Student: The target is the core-binding domain of tyrosine recombinase XerC from Azotobacter vinelandii: MQADLDAFLDHLRNERQVSQHTLDGYRRDLAKVHAHCEREGLDAWSALDAGRLRRLIARLHLQGHSSRSLARLLSALRGFYRYLL

The starting antibody Fv is: VH: QVQLVESGGGVVRPGRSLRLSCAASGFTLSDHDMNWVRQAPGKGLEWVAYIIGFERDAYYRDSVKGRFTISRDDSKNTLYLQMNSLRTEDTAVYYCAREVPFEISDSYEAEVIDVWGLGTTVTVSS VL: DIVMTQSPLSLSVTPGEPASISCRSSQSLLRANGNNYIDWYLQKPGHSPQLLIYLASYRFSGVPDRFSGSGSGTEYTLKISRVEAEDVGVYYCMQTEETTLTFGQGTKLEIK

Modelled complex:
């Protein structure tokens, strides 16, 4: 799972030429998703289904993450899964 | 210096269209969520729309959904608001505004609107 | 949407005197992290809004320490300890709890 994240971040840097500020944002947001997957015992990104994602979002909201911060995380995650195609 | 300058306002009849522009300088638009906020004459502030940084996911207040489109041209570092099917209640000064995450203690959960543009006036009248 | 209700809507203050502006939200802006998701803005005459206070009580960079914010849950207050002529304008509270941002109606501050 970490290898896919590293490949995606390299793709953003090298192919789409995003700024370092944007890369740092993606890294931070996707690291939260990856940590959740590890805690739930998932070993592949395909195992993160809609139900699991809803539970992650609910957990982060209860921890005090803003609604705008969570919208940003979901946007980054959609970009990541688009890359994984 | 960080600056936002809106343009493209004017006087139009109901049912017509306008495109507002917001030229950004001193920072990269795609690094930030960007907002449009409007203010009707003699009234308070009203959020209209925002666009998420690089991925460009966009969100709208219900009263403009389907009529307005927020977008961005990264080569020009310019934010846009396409306003179609304009109504008299859309008459306002329109501001673009930058959102930044703000670090607090053990959390990155704050976002603030730290920079506002100068505003551009849209008047919709018969 | 979260409704933000300000009072008073207009305030006339003698220079050097304190001012207090209240804002009430239709639902709690307090999160489990202990922060209240409300910001305060000043719009000076002829200008765009400027940020004063974020997360109910933190002063934004460059804001004088005579401005302070307080409150929790659904009740919030902006205080100016000694009003100056440059403080004239319209004050807005804004909730940041939801992605759909909403403002209070505004409080016009004038000098007597």
């Amino acid at each position: 799972m970490q290898a896919d994240l590293d490949a995606f971040l390299d793709h953003l840097r090298n192919e789409r030429q995003v700024s370092q500020h944007t890369l740092d944002g993606y890294r931070r947001d996707l690291a939260k998703v990856h940590a959740h997957c590890e805690r739930e015992g998932l070993d592949a990104w395909s195992a993160l289904d809609a139900g699991r994602l809803r539970r992650l979002i609910a957990r982060l909201h209860l921890q005090g993450h803003s609604s705008r911060s969570l919208a940003r995380l979901l946007s980054a995650l959609r970009g990541f899964y688009r890359y994984l195609l | 210096q960080v600056q936002l300058v809106e343009s493209g306002g004017g006087v139009v009849r109901p049912g017509r269209s306008l495109r507002l522009s917001c030229a950004a300088s001193g920072f990269t638009l795609s690094d930030h969520d960007m907002n449009w906020v409007r203010q009707a004459p003699g009234k308070g502030l009203e959020w209209v729309a925002y666009i998420i940084g690089f991925e460009r996911d966009a969100y709208y207040r219900d009263s403009v959904k389907g009529r307005f489109t927020i977008s961005r041209d990264d080569s020009k570092n310019t934010l846009y608001l396409q306003m179609n099917s304009l109504r008299t209640e859309d008459t306002a000064v329109y501001y673009c505004a930058r959102e930044v995450p703000f670090e607090i203690s053990d959390s990155y959960e704050a976002e603030v609107i730290d920079v506002w543009g100068l505003g551009t006036t849209v008047t919709v009248s018969s | 949407d979260i409704v933000m209700t300000q009072s008073p809507l207009s305030l006339s203050v003698t220079p050097g005197e304190p001012a207090s502006i209240s804002c009430r939200s239709s639902q709690s802006l307090l999160r489990a992290n202990g922060n209240n998701y409300i910001d305060w803005y000043l719009q000076k005459p002829g200008h765009s809004p400027q940020l004063l206070i974020y997360l109910a009580s933190y002063r934004f960079s460059g804001v004088p320490d005579r401005f302070s914010g307080s409150g929790s849950g659904t009740e919030y207050t902006l205080k100016i300890s000694r009003v100056e002529a440059e403080d004239v304008g319209v004050y807005y509270c804004m909730q940041t709890e939801e992605t759909t941002l909403t403002f209070g109606q505004g409080t016009k501050l004038e000098i007597k």

Tutor: All structures and binding outcomes here are computed predictions, not measurements.

Student: Numbering each chain sequentially, the first edit is heavy-chain Asp31→Ser. True or false: it binds about as well as the start?

Tutor: False; it is predicted to bind worse. Aspartate hydrogen-bonds to target Ser19 and Thr22 and rests against His21. Serine keeps only the Ser19 bond, probably because it is too short to span this polar patch.

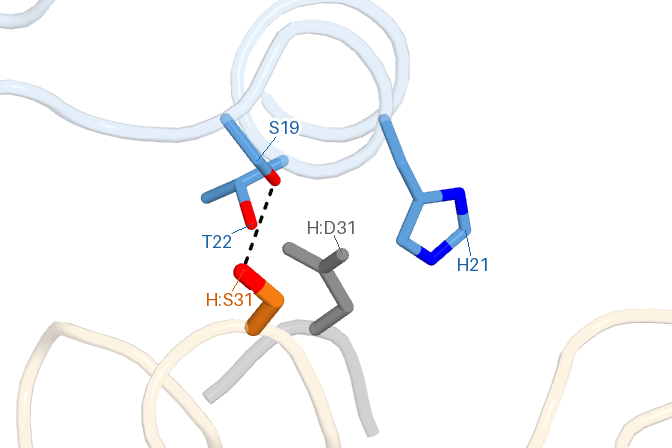
Heavy-chain Asp31→Ser, with the old side chain gray, the new one orange, and target Ser19, His21 and Thr22 blue. Here and below, any dashes link polar atoms that lie close in one sampled model; the description keeps to bonds found in a majority of the models.

Student: Is binding gained or reduced with heavy-chain Tyr50→Ala?

Tutor: Neither, in the prediction. The ring lies against target Arg68, which alanine hardly reaches, and the antibody shifts position. That packing appears dispensable, but the start remains the current lead.

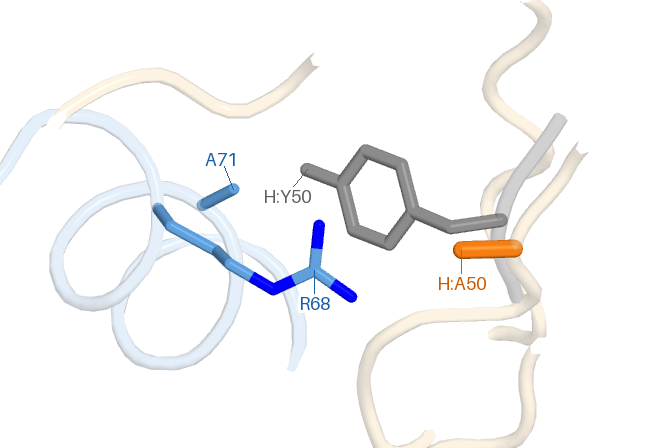
Heavy-chain Tyr50→Ala beside target Arg68 and Ala71.

Student: What happens with light-chain Arg31→Gln?

Tutor: Predicted binding stays level. Arginine hydrogen-bonds to target His61, Ser67 and the His65 backbone, while glutamine merely keeps a contact with Gly64. Those bonds seem to bring little net benefit.

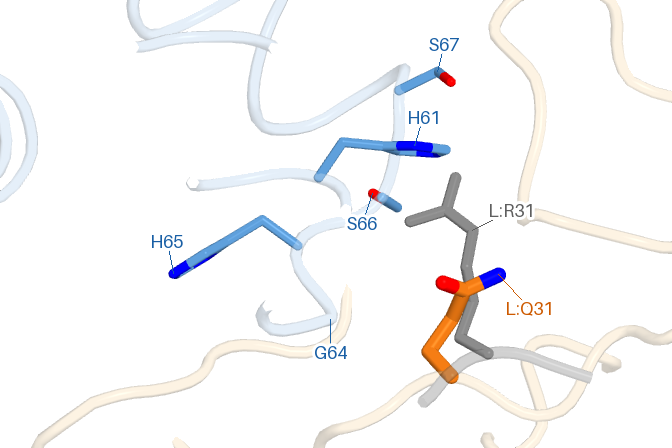
Light-chain Arg31→Gln near target His61, Gly64, His65 and Ser67.

Student: After light-chain Arg31→Thr, how well does the antibody bind?

Tutor: Better, by prediction, making this the current lead. Threonine sits against target Gly64 and hydrogen-bonds to its backbone, while light-chain Ala32 and heavy-chain Tyr108 gain contacts with target Gln63. Glutamine also removed the charge without helping, so the likelier cause is a short polar side chain fitting this loop closely.

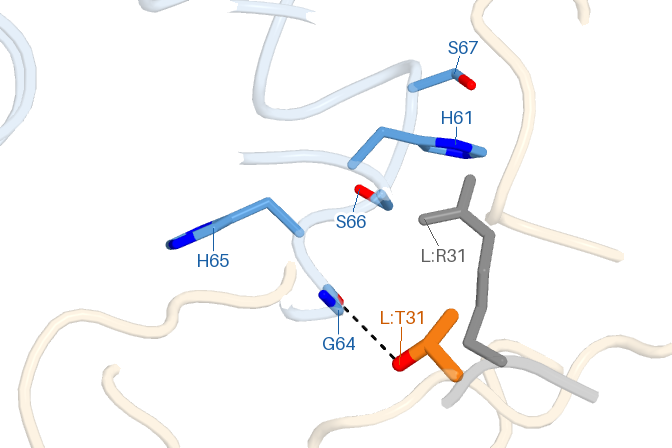
Light-chain Arg31→Thr near target His61, Gly64, His65 and Ser67.

Student: Is heavy-chain Phe54→Leu/Ser107→Phe predicted to improve on the current lead?

Tutor: No, it is roughly equal, so the pair is set aside. Leucine keeps the contacts with target Arg16 and Val18 and adds Thr22 and Tyr26. The backbone hydrogen bond of heavy-chain residue 107 moves from target Lys32 to His65. Meanwhile, light-chain Glu97 loses contacts along target Ser66 to Arg68, possibly offsetting any gain.

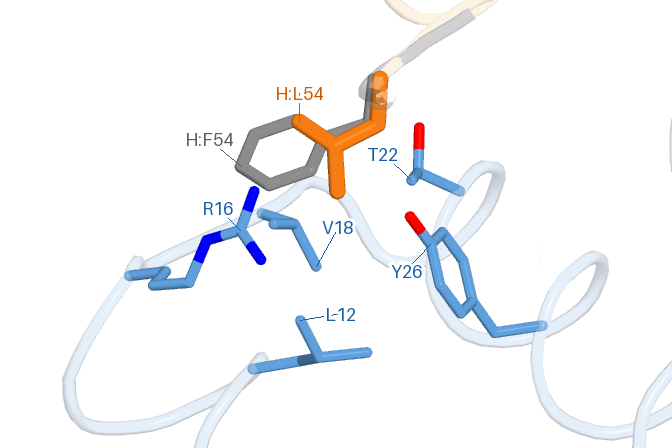
Heavy-chain Phe54→Leu among target Arg16, Val18, Thr22 and Tyr26.

Student: True or false: light-chain Tyr37→Ser leaves binding about the same?

Tutor: False; modelled binding is worse. Tyrosine hydrogen-bonds to the target Gly64 backbone and leans on Ser66, whereas serine makes no lasting contact. A hydroxyl apparently needs the ring's reach to be useful here.

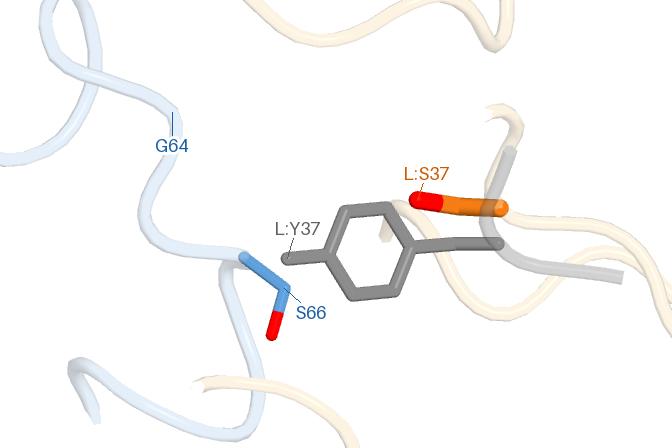
Light-chain Tyr37→Ser beside target Gly64 and Ser66.

Student: Does heavy-chain Pro101→Arg/light-chain Thr99→Ile strengthen or weaken binding?

Tutor: It strengthens predicted binding and becomes the current lead. Proline touches target His21; arginine instead forms a salt bridge with Asp29, hydrogen-bonds to the Gly25 backbone and lies against Arg72, despite the positive charges of Arg28 and Arg72. Isoleucine retains threonine's backbone bond to target Arg68 and adds contact with Ala71. This design alone cannot divide the credit.

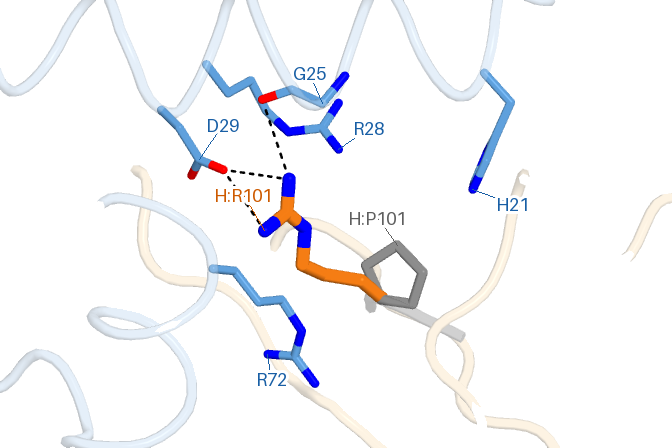
Heavy-chain Pro101→Arg among target His21, Gly25, Arg28, Asp29 and Arg72.

Student: What happens when the antibody carries heavy-chain Glu55→Tyr/Glu99→Tyr?

Tutor: Predicted binding deteriorates sharply. Heavy-chain Glu55 trades its salt bridge to target Arg82 and hydrogen bond to Tyr26 for packing against Phe8 and Gly79. Heavy-chain Glu99 gives up salt bridges to target Arg68 and Arg72, although tyrosine still touches and hydrogen-bonds to Arg68. Removing acids from this arginine-rich interface probably explains the drop, though each edit's share is unclear.

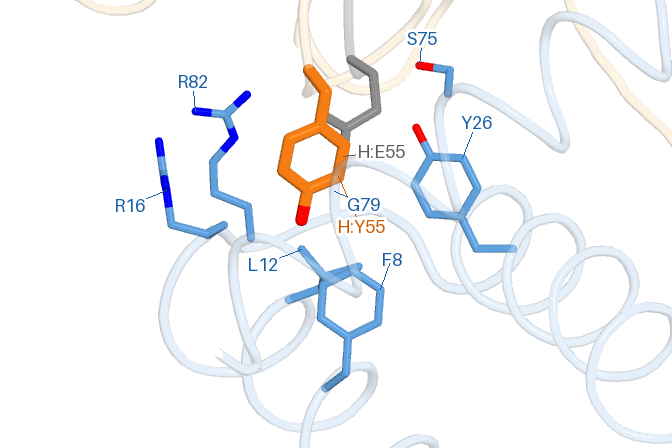
Heavy-chain Glu55→Tyr near target Phe8, Tyr26, Gly79 and Arg82.

Student: After heavy-chain Phe54→Leu alone, how well does it bind?

Tutor: Better than before, the prediction says, and this becomes the current lead. Both side chains touch target Arg16, Val18, Thr22 and Tyr26, so the contacts explain little. Leucine may fit more comfortably, as neighbouring heavy-chain Glu55 now reaches target Gly79, but the earlier level result suggests that context matters.

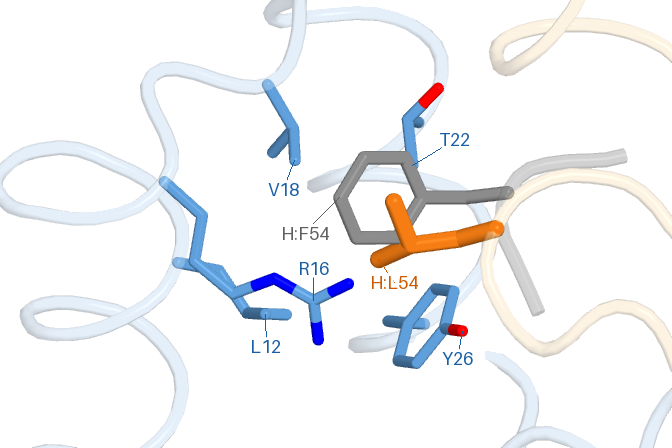
Heavy-chain Phe54→Leu among target Arg16, Val18, Thr22 and Tyr26.

Student: Is light-chain Leu101→Arg expected to be an improvement?

Tutor: No, a step backward. Both residues rest against target Arg68, but arginine puts a positive charge beside it. Repulsion is the likely cost, and unlike heavy-chain Arg101, this arginine finds no acidic partner on the target.

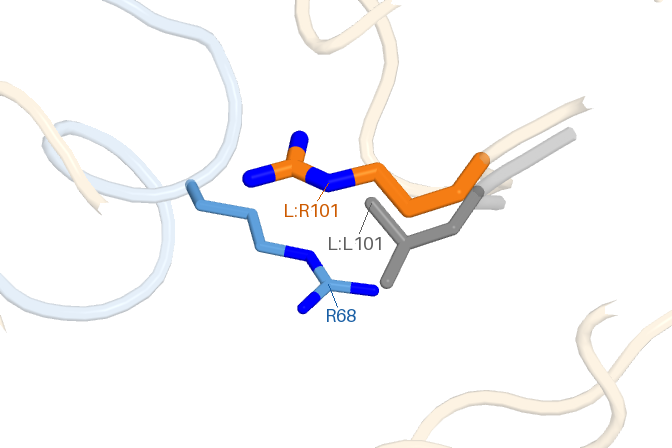
Light-chain Leu101→Arg beside target Arg68.

Student: True or false: the reversal light-chain Ile99→Thr binds about as well as the current lead?

Tutor: True, as modelled, so isoleucine stays. The backbone bond to target Arg68 survives, and losing the Ala71 contact costs little. This points to heavy-chain Arg101 as the main source of the earlier paired gain.

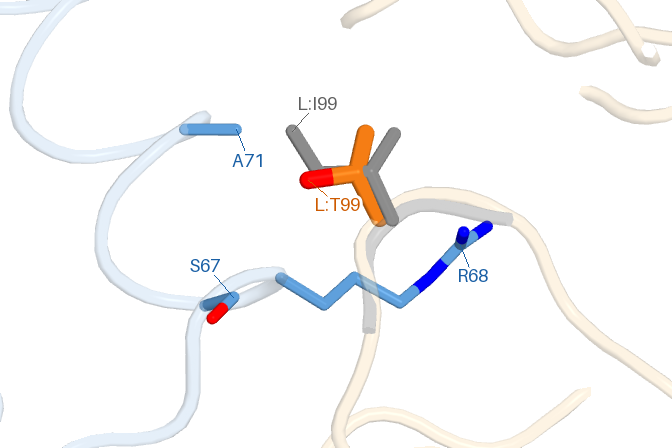
Light-chain Ile99→Thr near target Ser67, Arg68 and Ala71.

Student: Is binding gained or reduced with heavy-chain Glu55→Tyr alone?

Tutor: Reduced, in the prediction. Tyrosine keeps contact with target Gly79 and hydrogen-bonds to Arg16, but that apparently cannot replace glutamate's bonds to Arg82 and Tyr26. The double tyrosine design fell further, hinting that heavy-chain Glu99 matters too.

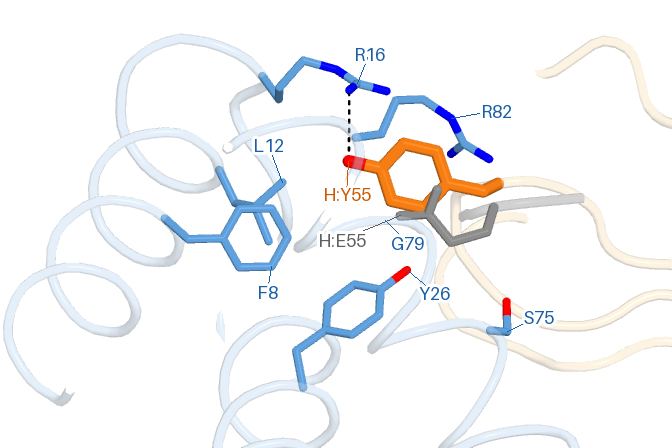
Heavy-chain Glu55→Tyr near target Arg16, Tyr26, Gly79 and Arg82.

Student: What does heavy-chain Ser107→Phe do by itself?

Tutor: Predicted binding improves slightly, making it the current lead. Serine's backbone bond to target Lys32 gives way to a ring nestled against Lys32, Gln63 and His65. Heavy-chain Glu103 and Glu109 also gain salt bridges to target Arg28 and Lys32, respectively. Light-chain Tyr37 loses its hydrogen bond, which may limit the benefit.

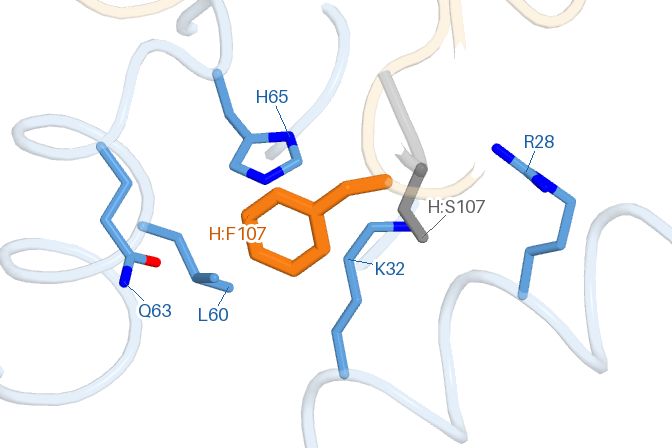
Heavy-chain Ser107→Phe among target Arg28, Lys32, Gln63 and His65.

Student: After heavy-chain Glu99→Arg/Tyr108→Ser, how well does it bind?

Tutor: Far less well, by prediction. Arginine replaces a salt bridge to target Arg68 with positive charge near Arg68 and Arg72. Serine loses tyrosine's hydrogen bond to the target Gln63 backbone and its packing along Gln63 to His65. Either edit could hurt, and their effects are not separated.

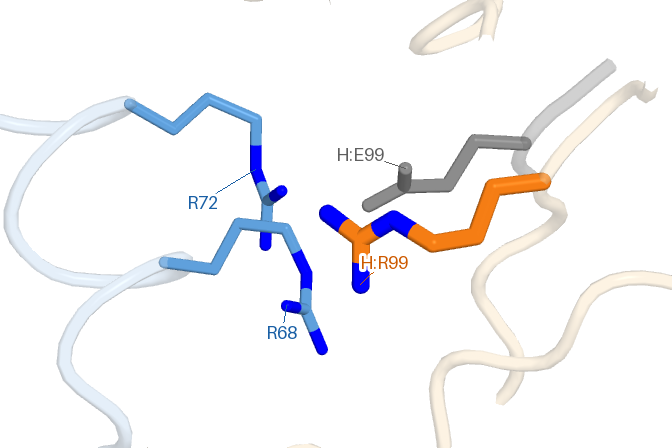
Heavy-chain Glu99→Arg beside target Arg68 and Arg72.

Student: Which design is best overall?

Tutor: The one carrying heavy-chain Phe54→Leu/Pro101→Arg/Ser107→Phe and light-chain Arg31→Thr/Thr99→Ile. Its interface is confidently modelled, and it is predicted to bind far better than the start.

Its sequence is: VH: QVQLVESGGGVVRPGRSLRLSCAASGFTLSDHDMNWVRQAPGKGLEWVAYIIGLERDAYYRDSVKGRFTISRDDSKNTLYLQMNSLRTEDTAVYYCAREVRFEISDFYEAEVIDVWGLGTTVTVSS VL: DIVMTQSPLSLSVTPGEPASISCRSSQSLLTANGNNYIDWYLQKPGHSPQLLIYLASYRFSGVPDRFSGSGSGTEYTLKISRVEAEDVGVYYCMQTEEITLTFGQGTKLEIK

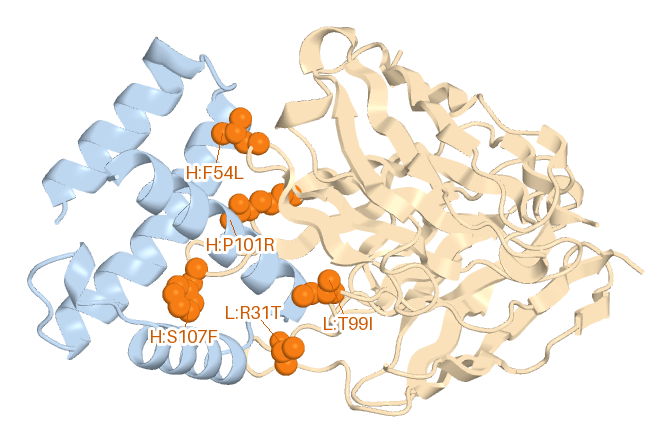
The final complex, with the target pale blue, the antibody pale orange and the changed side chains as orange spheres.

Student: What does this target want from a binder?

Tutor: The predictions favor acids facing its arginines, notably heavy-chain Glu55 at target Arg82 and probably heavy-chain Glu99 at target Arg68. Heavy-chain Asp31 suits target Ser19 and Thr22, while positive charge fits at heavy-chain 101, where it reaches target Asp29.

Around target Gln63 to Ser66, they favor a compact threonine at light-chain 31, tyrosine's reach at light-chain 37, and rings at heavy-chain 107 and perhaps 108. Leucine suits heavy-chain 54, against target Val18 and Tyr26, whereas heavy-chain 50 and light-chain 99 tolerate smaller residues. They disfavor removing the paired acids, shortening heavy-chain Asp31 or light-chain Tyr37, and placing positive charge beside target Arg68.